# Side-chain chemistry of an antibody against Cse60

The site on sporulation protein Cse60 posed a mixed chemical problem. Acidic side chains and an exposed tyrosine lay near a stretch of strand and loop rich in hydrophobic residues. A binder had to cover nonpolar surface while leaving the nearby charges and backbone groups with water or hydrogen-bond partners.

Target sequence: MMKVKLFEESTSEYLEDAINDFLEKEDLLTIEEIKYQVTDIRAGLIFTALMLYEKNDRYYTKDVIDE

Starting antibody Fv: VH: EVQLQQSGAELVKPGASVKLSCKASGYTFTDNAIYWVKQRPGQGPEWIGEIRPKTDKTKFNEKFKSKATLTVDKSSSTAYIQLSSLTSEDSAVYYCSSLIIDYKRATLDAYWGQGTTLTVSS VL: DVVMTQTPKFLLVSAGDRVTITCKASQSIYKDIAWYQQKPGQSPKLLIYYADVRHTGVPDRFTGSGYGTDFTFTISAVQAEDLAVYFCQQYLKSQRTFGGGTKLEIK

Predicted structure:
Amino acid sequence: MMKVKLFEESTSEYLEDAINDFLEKEDLLTIEEIKYQVTDIRAGLIFTALMLYEKNDRYYTKDVIDE
Amino acid sequence: EVQLQQSGAELVKPGASVKLSCKASGYTFTDNAIYWVKQRPGQGPEWIGEIRPKTDKTKFNEKFKSKATLTVDKSSSTAYIQLSSLTSEDSAVYYCSSLIIDYKRATLDAYWGQGTTLTVSS
Amino acid sequence: DVVMTQTPKFLLVSAGDRVTITCKASQSIYKDIAWYQQKPGQSPKLLIYYADVRHTGVPDRFTGSGYGTDFTFTISAVQAEDLAVYFCQQYLKSQRTFGGGTKLEIK
């Protein structure tokens, strides 16, 4: 089932951390696309990412988990 | 009202360790990084490192990576810095601080604790 | 690391004088710079952010300008109560680096 996740952070380092935290917390993911955008709000730059992803079934991924 | 309340002055001997605290109130503790600053007379402030309470993730100025350890206690909304192997070079005022950006209003607020004076003396 | 080089280190002026302080960043920080006032014995107070936006309640005599690497902070007519150390801070990067500070004294 296709899902989206929006990330918004005040630095690029925080954005990277947020994305990696999501990926570490969520097993069984297929990432289809990540769109990256930097916007100048009048307090500073805001760093955003929109992730399009699919969350796989545990049964399905168990059949695929082969080293 | 956002407040960062720091622990009291410390006088310690060389070679010891010390743990300083910063209690946050008036905002959601887990939403923002808390960073620490060292300030000595006649020198500019130095960013030591930060901790994000939600994830316990830390980042450090390379100069302080082996000197400082950062932790949080989420239940008391308190951040800590532990300074190890103290020398006279560690004598300074230490601040906790947080920068908070409101993306909707496009505003920035900067919050600072009152500072903790650390004196390392024989 | 983004290095912030602040000048001058010290100013002695008369009340009513115009004060100019500069910060130069070692790489572009766009407008992600803040200016602080630190009065003796106090913690820093935010005056300016986004290079030129005054924080709430800050008097109009305090102004800032700049983009990229070169930034200026100005006090248009110094008052006795402005005795403080002033410093810049970049906030583009997570490592919030500071200028070395400018001590302002009034005759």

All structures and outcomes here were computed, and none was measured in an experiment. Numbering runs sequentially along each chain, without an antibody numbering scheme. Each mutant was made from and compared with the parent, meaning the best design up to that point.

## 1. The heavy-chain CDR-H3 loop

The edit was heavy-chain Tyr103Val, and its predicted effect was positive. Tyrosine had hydrogen-bonded to the backbone of target Ser10 and rested against Ile41 and Ile46. Valine gave up the bond, kept both isoleucines and added contact with target Glu8. A compact, branched side chain probably fitted this hydrophobic patch better than the ring. This mutant became the parent.

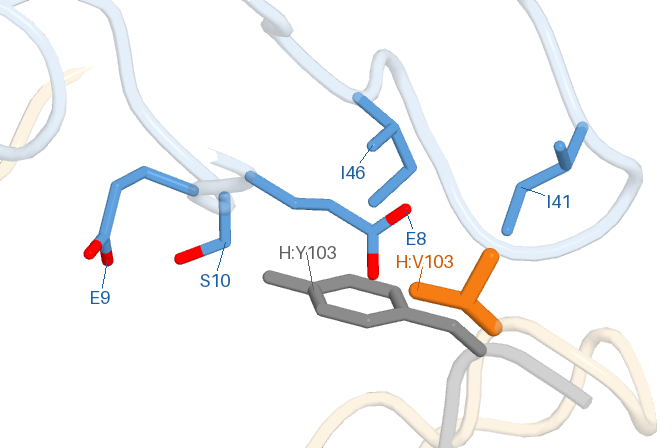
Heavy-chain Tyr103Val near target Glu8, Ser10, Ile41 and Ile46, with the old side chain gray, the new one orange and target residues blue. Dashes in these pictures mark polar contacts in a single prediction; some don't hold up in repeat predictions, and the text doesn't count them.

## 2. Light-chain CDR-L1 and CDR-L2

Light-chain Asp32Tyr, Tyr50Met and Val53Leu together brought a large predicted loss. No reliable pose emerged, so the new contacts were unknown. In the parent, Asp32 had hydrogen-bonded to the backbone of target Leu45 and Tyr50 to target Asp40, while Val53 only grazed target Arg42. Removing two polar contacts while adding bulk was a plausible cause.

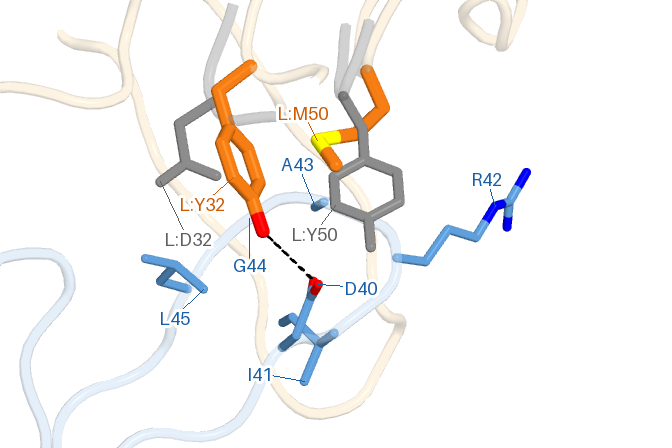
Light-chain Tyr50Met and Asp32Tyr beside target Asp40 through Leu45.

## 3. Heavy-chain position 106

With heavy-chain Ala106Trp in CDR-H3, the modelled interface deteriorated. Alanine had only brushed target Ile41, Arg42 and Ala43, whereas tryptophan leaned on Ile41. Light-chain Asp52 gained a salt bridge to target Arg42, and heavy-chain Lys57 lost its packing against target Asp21. The bulky indole may have shifted the fit, though these contacts did not clearly explain the loss.

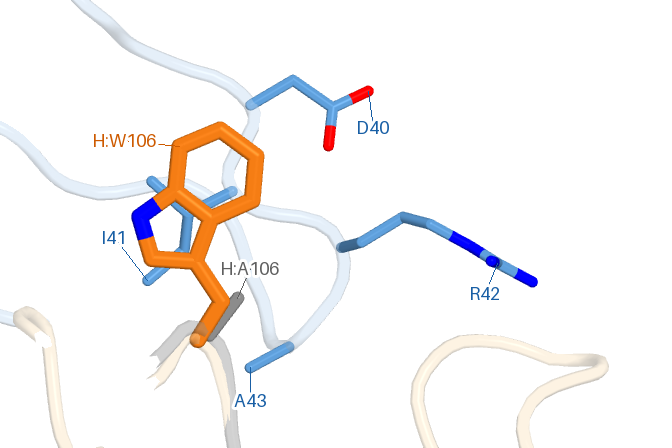
Heavy-chain Ala106Trp beside target Ile41, Arg42 and Ala43.

## 4. Light-chain CDR-L2 and CDR-L3

The mutant carrying light-chain Tyr50His and Ser94Gln was superior by the score. Histidine kept the hydrogen bond to target Asp40 and added one to the Arg42 backbone, with less packing than tyrosine. Its ring can both donate and accept hydrogen bonds, which may have suited this polar edge.

Glutamine exchanged serine's bond to target Thr11 for a backbone hydrogen bond with Glu13, still lying against Glu13 and Tyr14. Heavy-chain Lys59 lost its salt bridge to target Asp17. Neither edit could be credited alone, and both entered the parent.

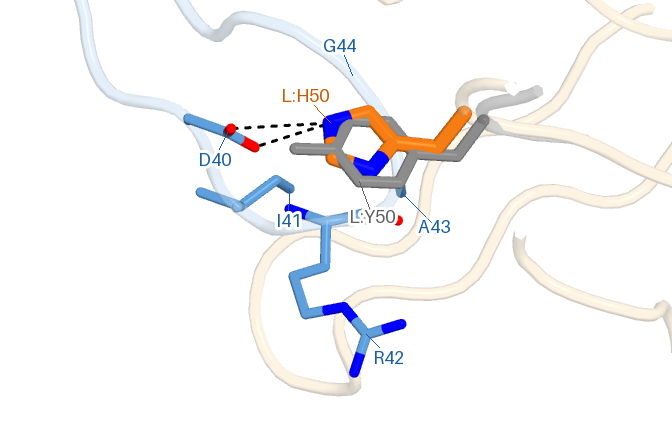
Light-chain Tyr50His beside target Asp40, Arg42 and Ala43.

## 5. The two CDR3 loops

Heavy-chain Ala106Pro with light-chain Lys93Arg and Gln94Ser left the modelled interface about as good as before. Proline settled against target Ile41, and arginine kept lysine's salt bridge to target Glu13 while adding packing. Serine hydrogen-bonded to target Thr11 and Glu13 in place of the backbone bond seen with glutamine. Gains and losses may have cancelled, and the parent was retained.

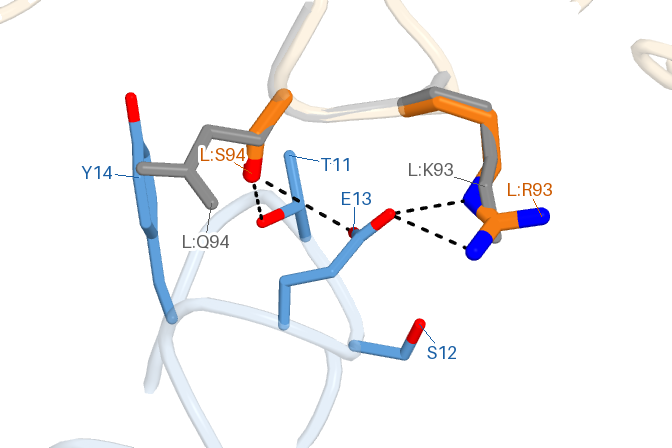
Light-chain Gln94Ser and Lys93Arg near target Thr11, Glu13 and Tyr14.

## 6. Heavy-chain position 103

For heavy-chain Val103Ile, the predicted effect was neutral. Isoleucine touched the same target residues as valine: Glu8, Ile41 and Ile46. The patch apparently had room for another carbon but offered nothing for it, so valine stayed.

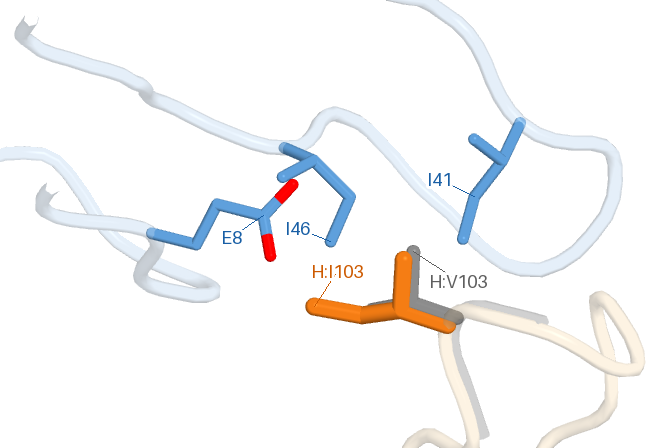
Heavy-chain Val103Ile against target Glu8, Ile41 and Ile46.

## 7. CDR-H2 and the light-chain framework

Heavy-chain Arg52Tyr was paired with light-chain Tyr49Asn, and the modelled interface deteriorated sharply. Tyrosine at heavy-chain 52 still met target Tyr14 and hydrogen-bonded to Glu9, but arginine's salt bridge to Asp17 was gone. Asparagine replaced ring packing on target Ala43 with a hydrogen bond to its backbone. The new bonds seemed poor compensation for a lost charge pair and aromatic cover.

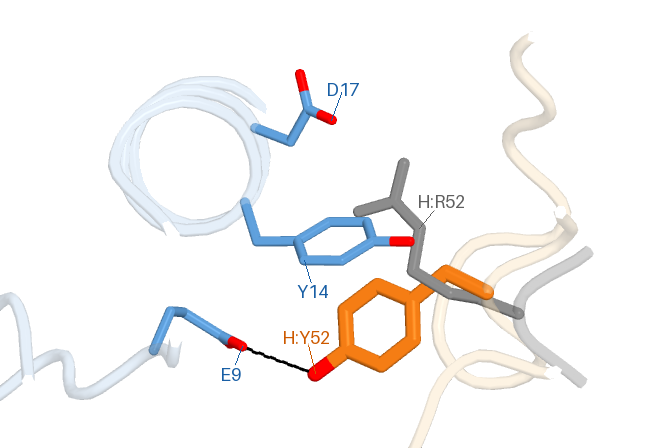
Heavy-chain Arg52Tyr near target Glu9, Tyr14 and Asp17.

## 8. Heavy-chain position 50

A large predicted loss followed heavy-chain Glu50Tyr in CDR-H2. Glutamate had packed against target Tyr14 and hydrogen-bonded to it, a natural pairing of carboxylate and phenol. The mutant could not be placed on the target with confidence. A bulky, uncharged ring probably disrupted that pairing or crowded the target's tyrosine.

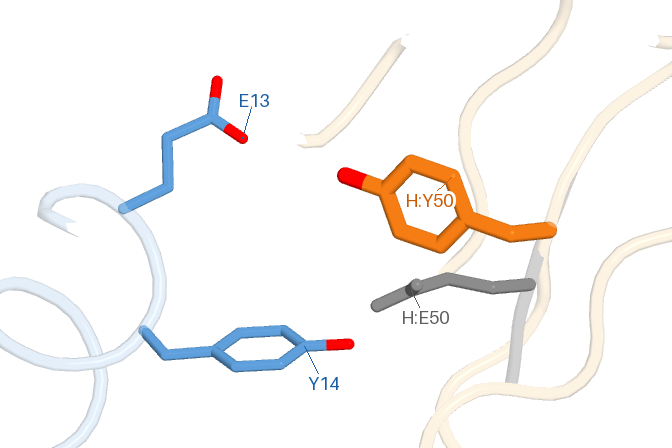
Heavy-chain Glu50Tyr near target Glu13 and Tyr14.

## 9. CDR-H2, CDR-L1 and CDR-L3

Heavy-chain Arg52Leu, light-chain Tyr30Asn and light-chain Gln94Asn made a mutant that was inferior by the score. Leucine kept contact with target Tyr14 but could not form a salt bridge to Asp17. Light-chain Asn30 preserved the bond to target Asp40 and contact with Leu45, though it no longer packed against Asp40. Light-chain Asn94 bonded to target Thr11 instead of Glu13, and light-chain Lys93 lost its bridge to Glu13. Weaker pairing with the acidic helix was one possible cause.

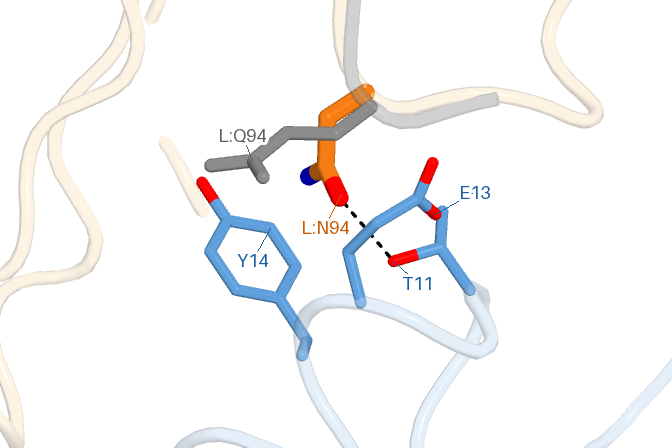
Light-chain Gln94Asn near target Thr11, Glu13 and Tyr14.

## 10. CDR-H3, CDR-L1 and CDR-L3

The predicted effect of heavy-chain Leu108Arg with light-chain Tyr30Trp and Tyr91Leu was negative. Arginine hydrogen-bonded to the backbone of target Ala43, which the original leucine had scarcely reached. However, light-chain 91 lost its own bond to that backbone, and tryptophan kept target Leu45 but let go of Asp40. Light-chain Asp32 also lost its bond to the Leu45 backbone, suggesting a looser hold on this loop and strand.

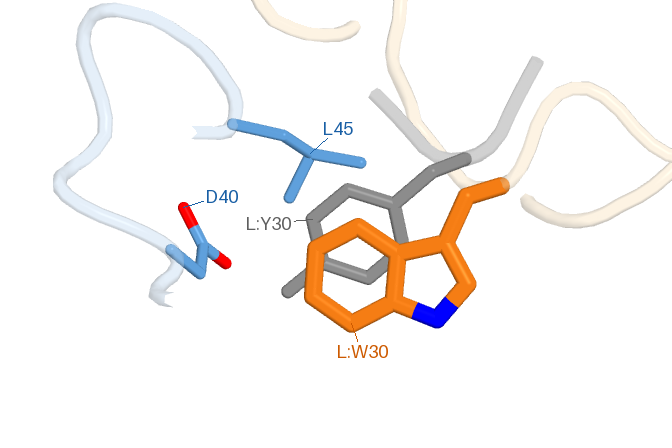
Light-chain Tyr30Trp beside target Asp40 and Leu45.

## 11. Heavy-chain 103 and light-chain 91

Under heavy-chain Val103Ala and light-chain Tyr91Phe, the modelled interface deteriorated. Alanine lost valine's contacts with target Glu8 and Ile46 and hardly reached Ile41. Phenylalanine, lacking tyrosine's hydroxyl, made no bond to the backbone of target Ala43. Light-chain Asp32 again lost its bond to target Leu45. Either the unfilled patch or the missing hydroxyl could have been responsible.

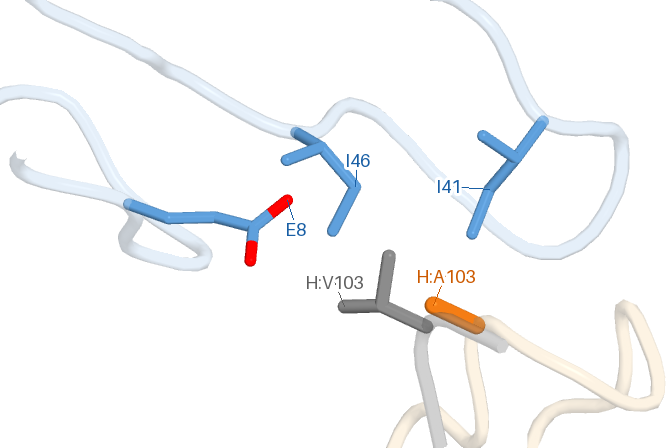
Heavy-chain Val103Ala near target Glu8, Ile41 and Ile46.

## 12. Heavy-chain 106 and light-chain 32 and 93

Heavy-chain Ala106Pro with light-chain Asp32Thr and Lys93Arg brought a predicted gain. Proline packed against target Ile41, and arginine lay along target Glu13 while preserving the salt bridge. Threonine exchanged aspartate's contact with target Gly44 and bond to the Leu45 backbone for packing against Leu45. Light-chain Tyr30 lost its contacts with target Asp40.

Removing a negative charge beside a hydrophobic strand may have helped. The proline and arginine had also appeared in neutral mutant 5, but alongside light-chain Gln94Ser, so threonine's contribution was not isolated. All three edits passed into the parent.

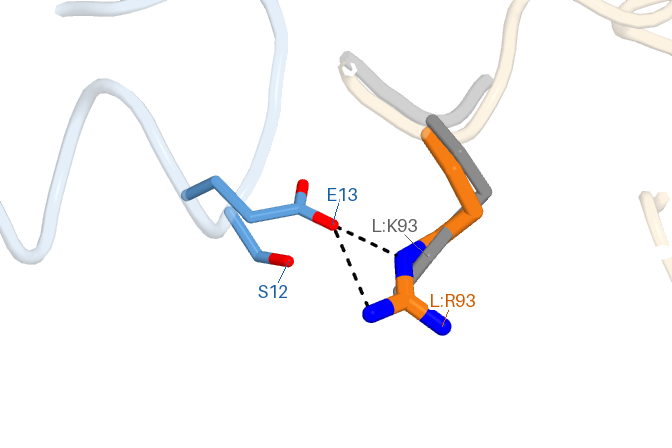
Light-chain Lys93Arg beside target Ser12 and Glu13.

## 13. Heavy-chain 108 and light-chain 91

Combining heavy-chain Leu108Ala with light-chain Tyr91Lys had a strongly negative predicted effect. Alanine lost leucine's faint contact with target Ala43. Lysine gave up the bond to the Ala43 backbone and only grazed target Thr11. A flexible, charged side chain was probably a poor substitute for the phenol, although the shortened neighbour could have contributed.

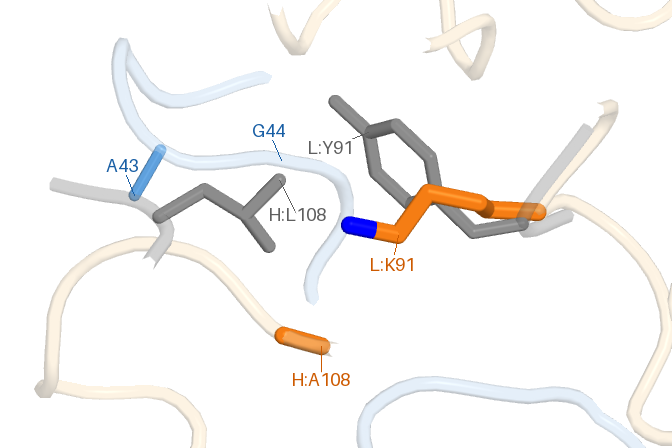
Light-chain Tyr91Lys and heavy-chain Leu108Ala near target Ala43 and Gly44.

## 14. Heavy-chain CDR-H1 and CDR-H3

Heavy-chain Ala33Ile and Pro106Trp produced a predicted loss. Isoleucine pressed against target Tyr14, which alanine had only skimmed, and tryptophan met target Ile41 as proline had. Heavy-chain Arg52 left target Tyr14 and Asp17 for a salt bridge with Glu9. Isoleucine may have displaced it, but tryptophan had already been unfavorable by itself in mutant 3.

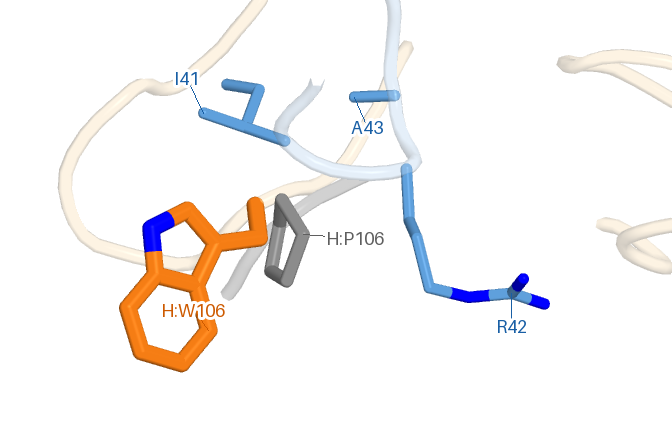
Heavy-chain Pro106Trp beside target Ile41, Arg42 and Ala43.

## 15. CDR-H1, CDR-L2 and CDR-L3

The mutant with heavy-chain Asn32Tyr and light-chain His50Tyr and Gln94Ser was inferior by the score. Neither residue at heavy-chain 32 made lasting contact, and serine kept glutamine's contacts with target Glu13 and Tyr14. Light-chain Tyr50 held target Asp40 and added Gly44 but lost histidine's bond to the Arg42 backbone. Heavy-chain Arg52 switched from target Asp17 to Glu9. The result agreed with mutant 4 in favoring histidine and glutamine, without separating them.

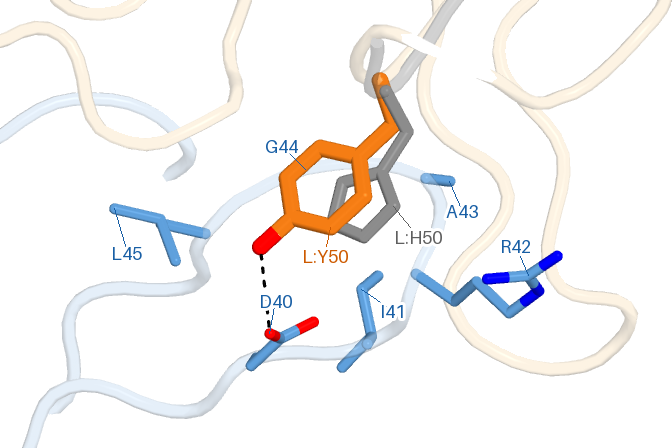
Light-chain His50Tyr beside target Asp40, Arg42, Ala43 and Gly44.

## 16. The light-chain CDR-L3 loop

With light-chain Tyr91Asn, Arg93Gly and Arg96Ser, the modelled interface deteriorated greatly. None of the new residues kept a stable target contact. The bond to the backbone of target Ala43, the salt bridge to Glu13 and a glancing contact with Thr11 all vanished, as did the bond from light-chain Gln94 to Glu13. The smaller residues probably lacked reach, and the loop had also shed two positive charges facing an acidic surface.

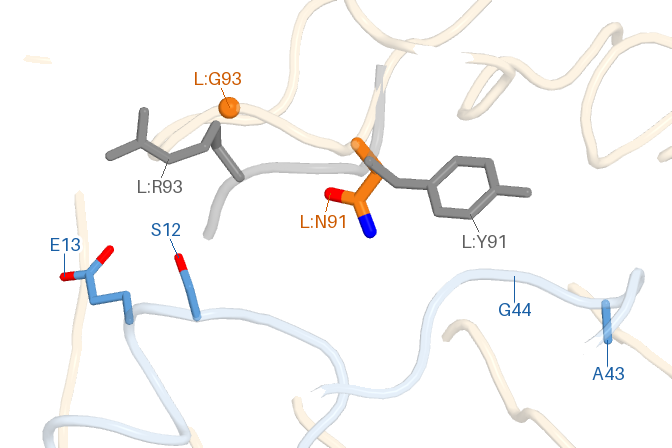
Light-chain Arg93Gly and Tyr91Asn near target Glu13 and Ala43.

## 17. Heavy-chain 108 and light-chain 49

Heavy-chain Leu108Tyr and light-chain Tyr49Gly gave a large predicted loss. The new tyrosine packed against target Ala43 where leucine had hardly touched, while glycine lost the framework ring's contact with that residue. A ring supplied from the other chain apparently could not stand in for it, and glycine may also have loosened the framework.

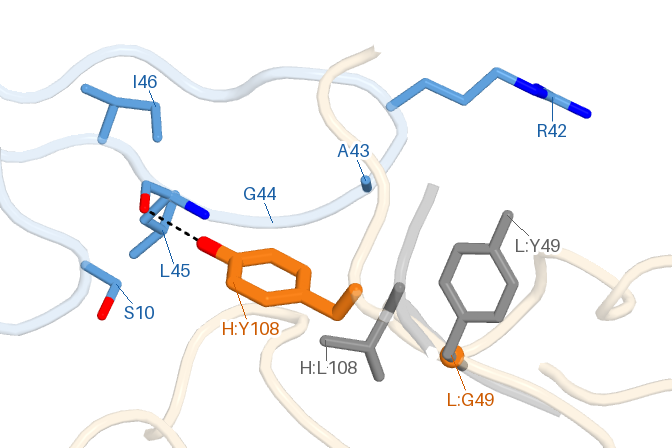
Heavy-chain Leu108Tyr and light-chain Tyr49Gly near target Arg42, Ala43 and Gly44.

## The resulting design and what the target wants

Mutant 12 was the best design, far superior to the start by the score and with a confidently predicted interface. It carried heavy-chain Tyr103Val and Ala106Pro, and light-chain Asp32Thr, Tyr50His, Lys93Arg and Ser94Gln.

Final sequence: VH: EVQLQQSGAELVKPGASVKLSCKASGYTFTDNAIYWVKQRPGQGPEWIGEIRPKTDKTKFNEKFKSKATLTVDKSSSTAYIQLSSLTSEDSAVYYCSSLIIDVKRPTLDAYWGQGTTLTVSS VL: DVVMTQTPKFLLVSAGDRVTITCKASQSIYKTIAWYQQKPGQSPKLLIYHADVRHTGVPDRFTGSGYGTDFTFTISAVQAEDLAVYFCQQYLRQQRTFGGGTKLEIK

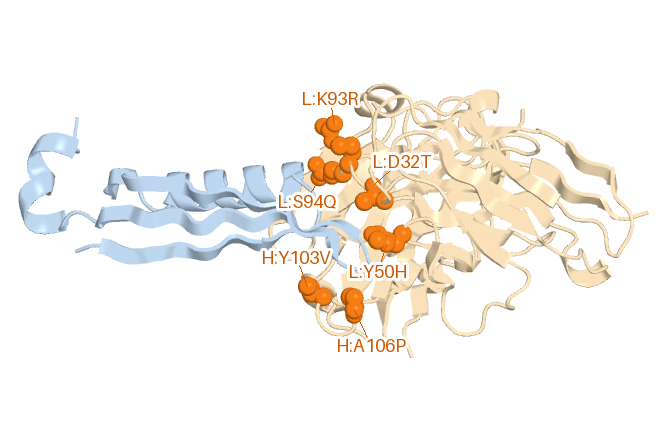
The final complex, with the target pale blue, the binder pale orange and side chains that differ from the start as orange spheres.

On target Ile41 and Ile46, the predictions favored a branched aliphatic side chain, valine or isoleucine, at heavy-chain 103. Proline or alanine suited heavy-chain 106, whereas tryptophan did not.

Around target Asp40 through Leu45, they favored light-chain His50 for hydrogen bonding, Tyr30 and the small, neutral Thr32 against Leu45, and Tyr49 and Tyr91 at Ala43. Every mutant replacing either of those last two tyrosines fared worse, though always with other edits present.

At the acidic helix, they favored heavy-chain Glu50 bonded to target Tyr14, with heavy-chain Arg52 and Lys57 pairing with target Asp17 and Asp21. Target Glu13 was met by a positive charge at light-chain 93 and the polar light-chain Gln94. The predictions argued against placing a ring at heavy-chain 50, stripping those positive charges, or assuming that an added contact meant a better fit.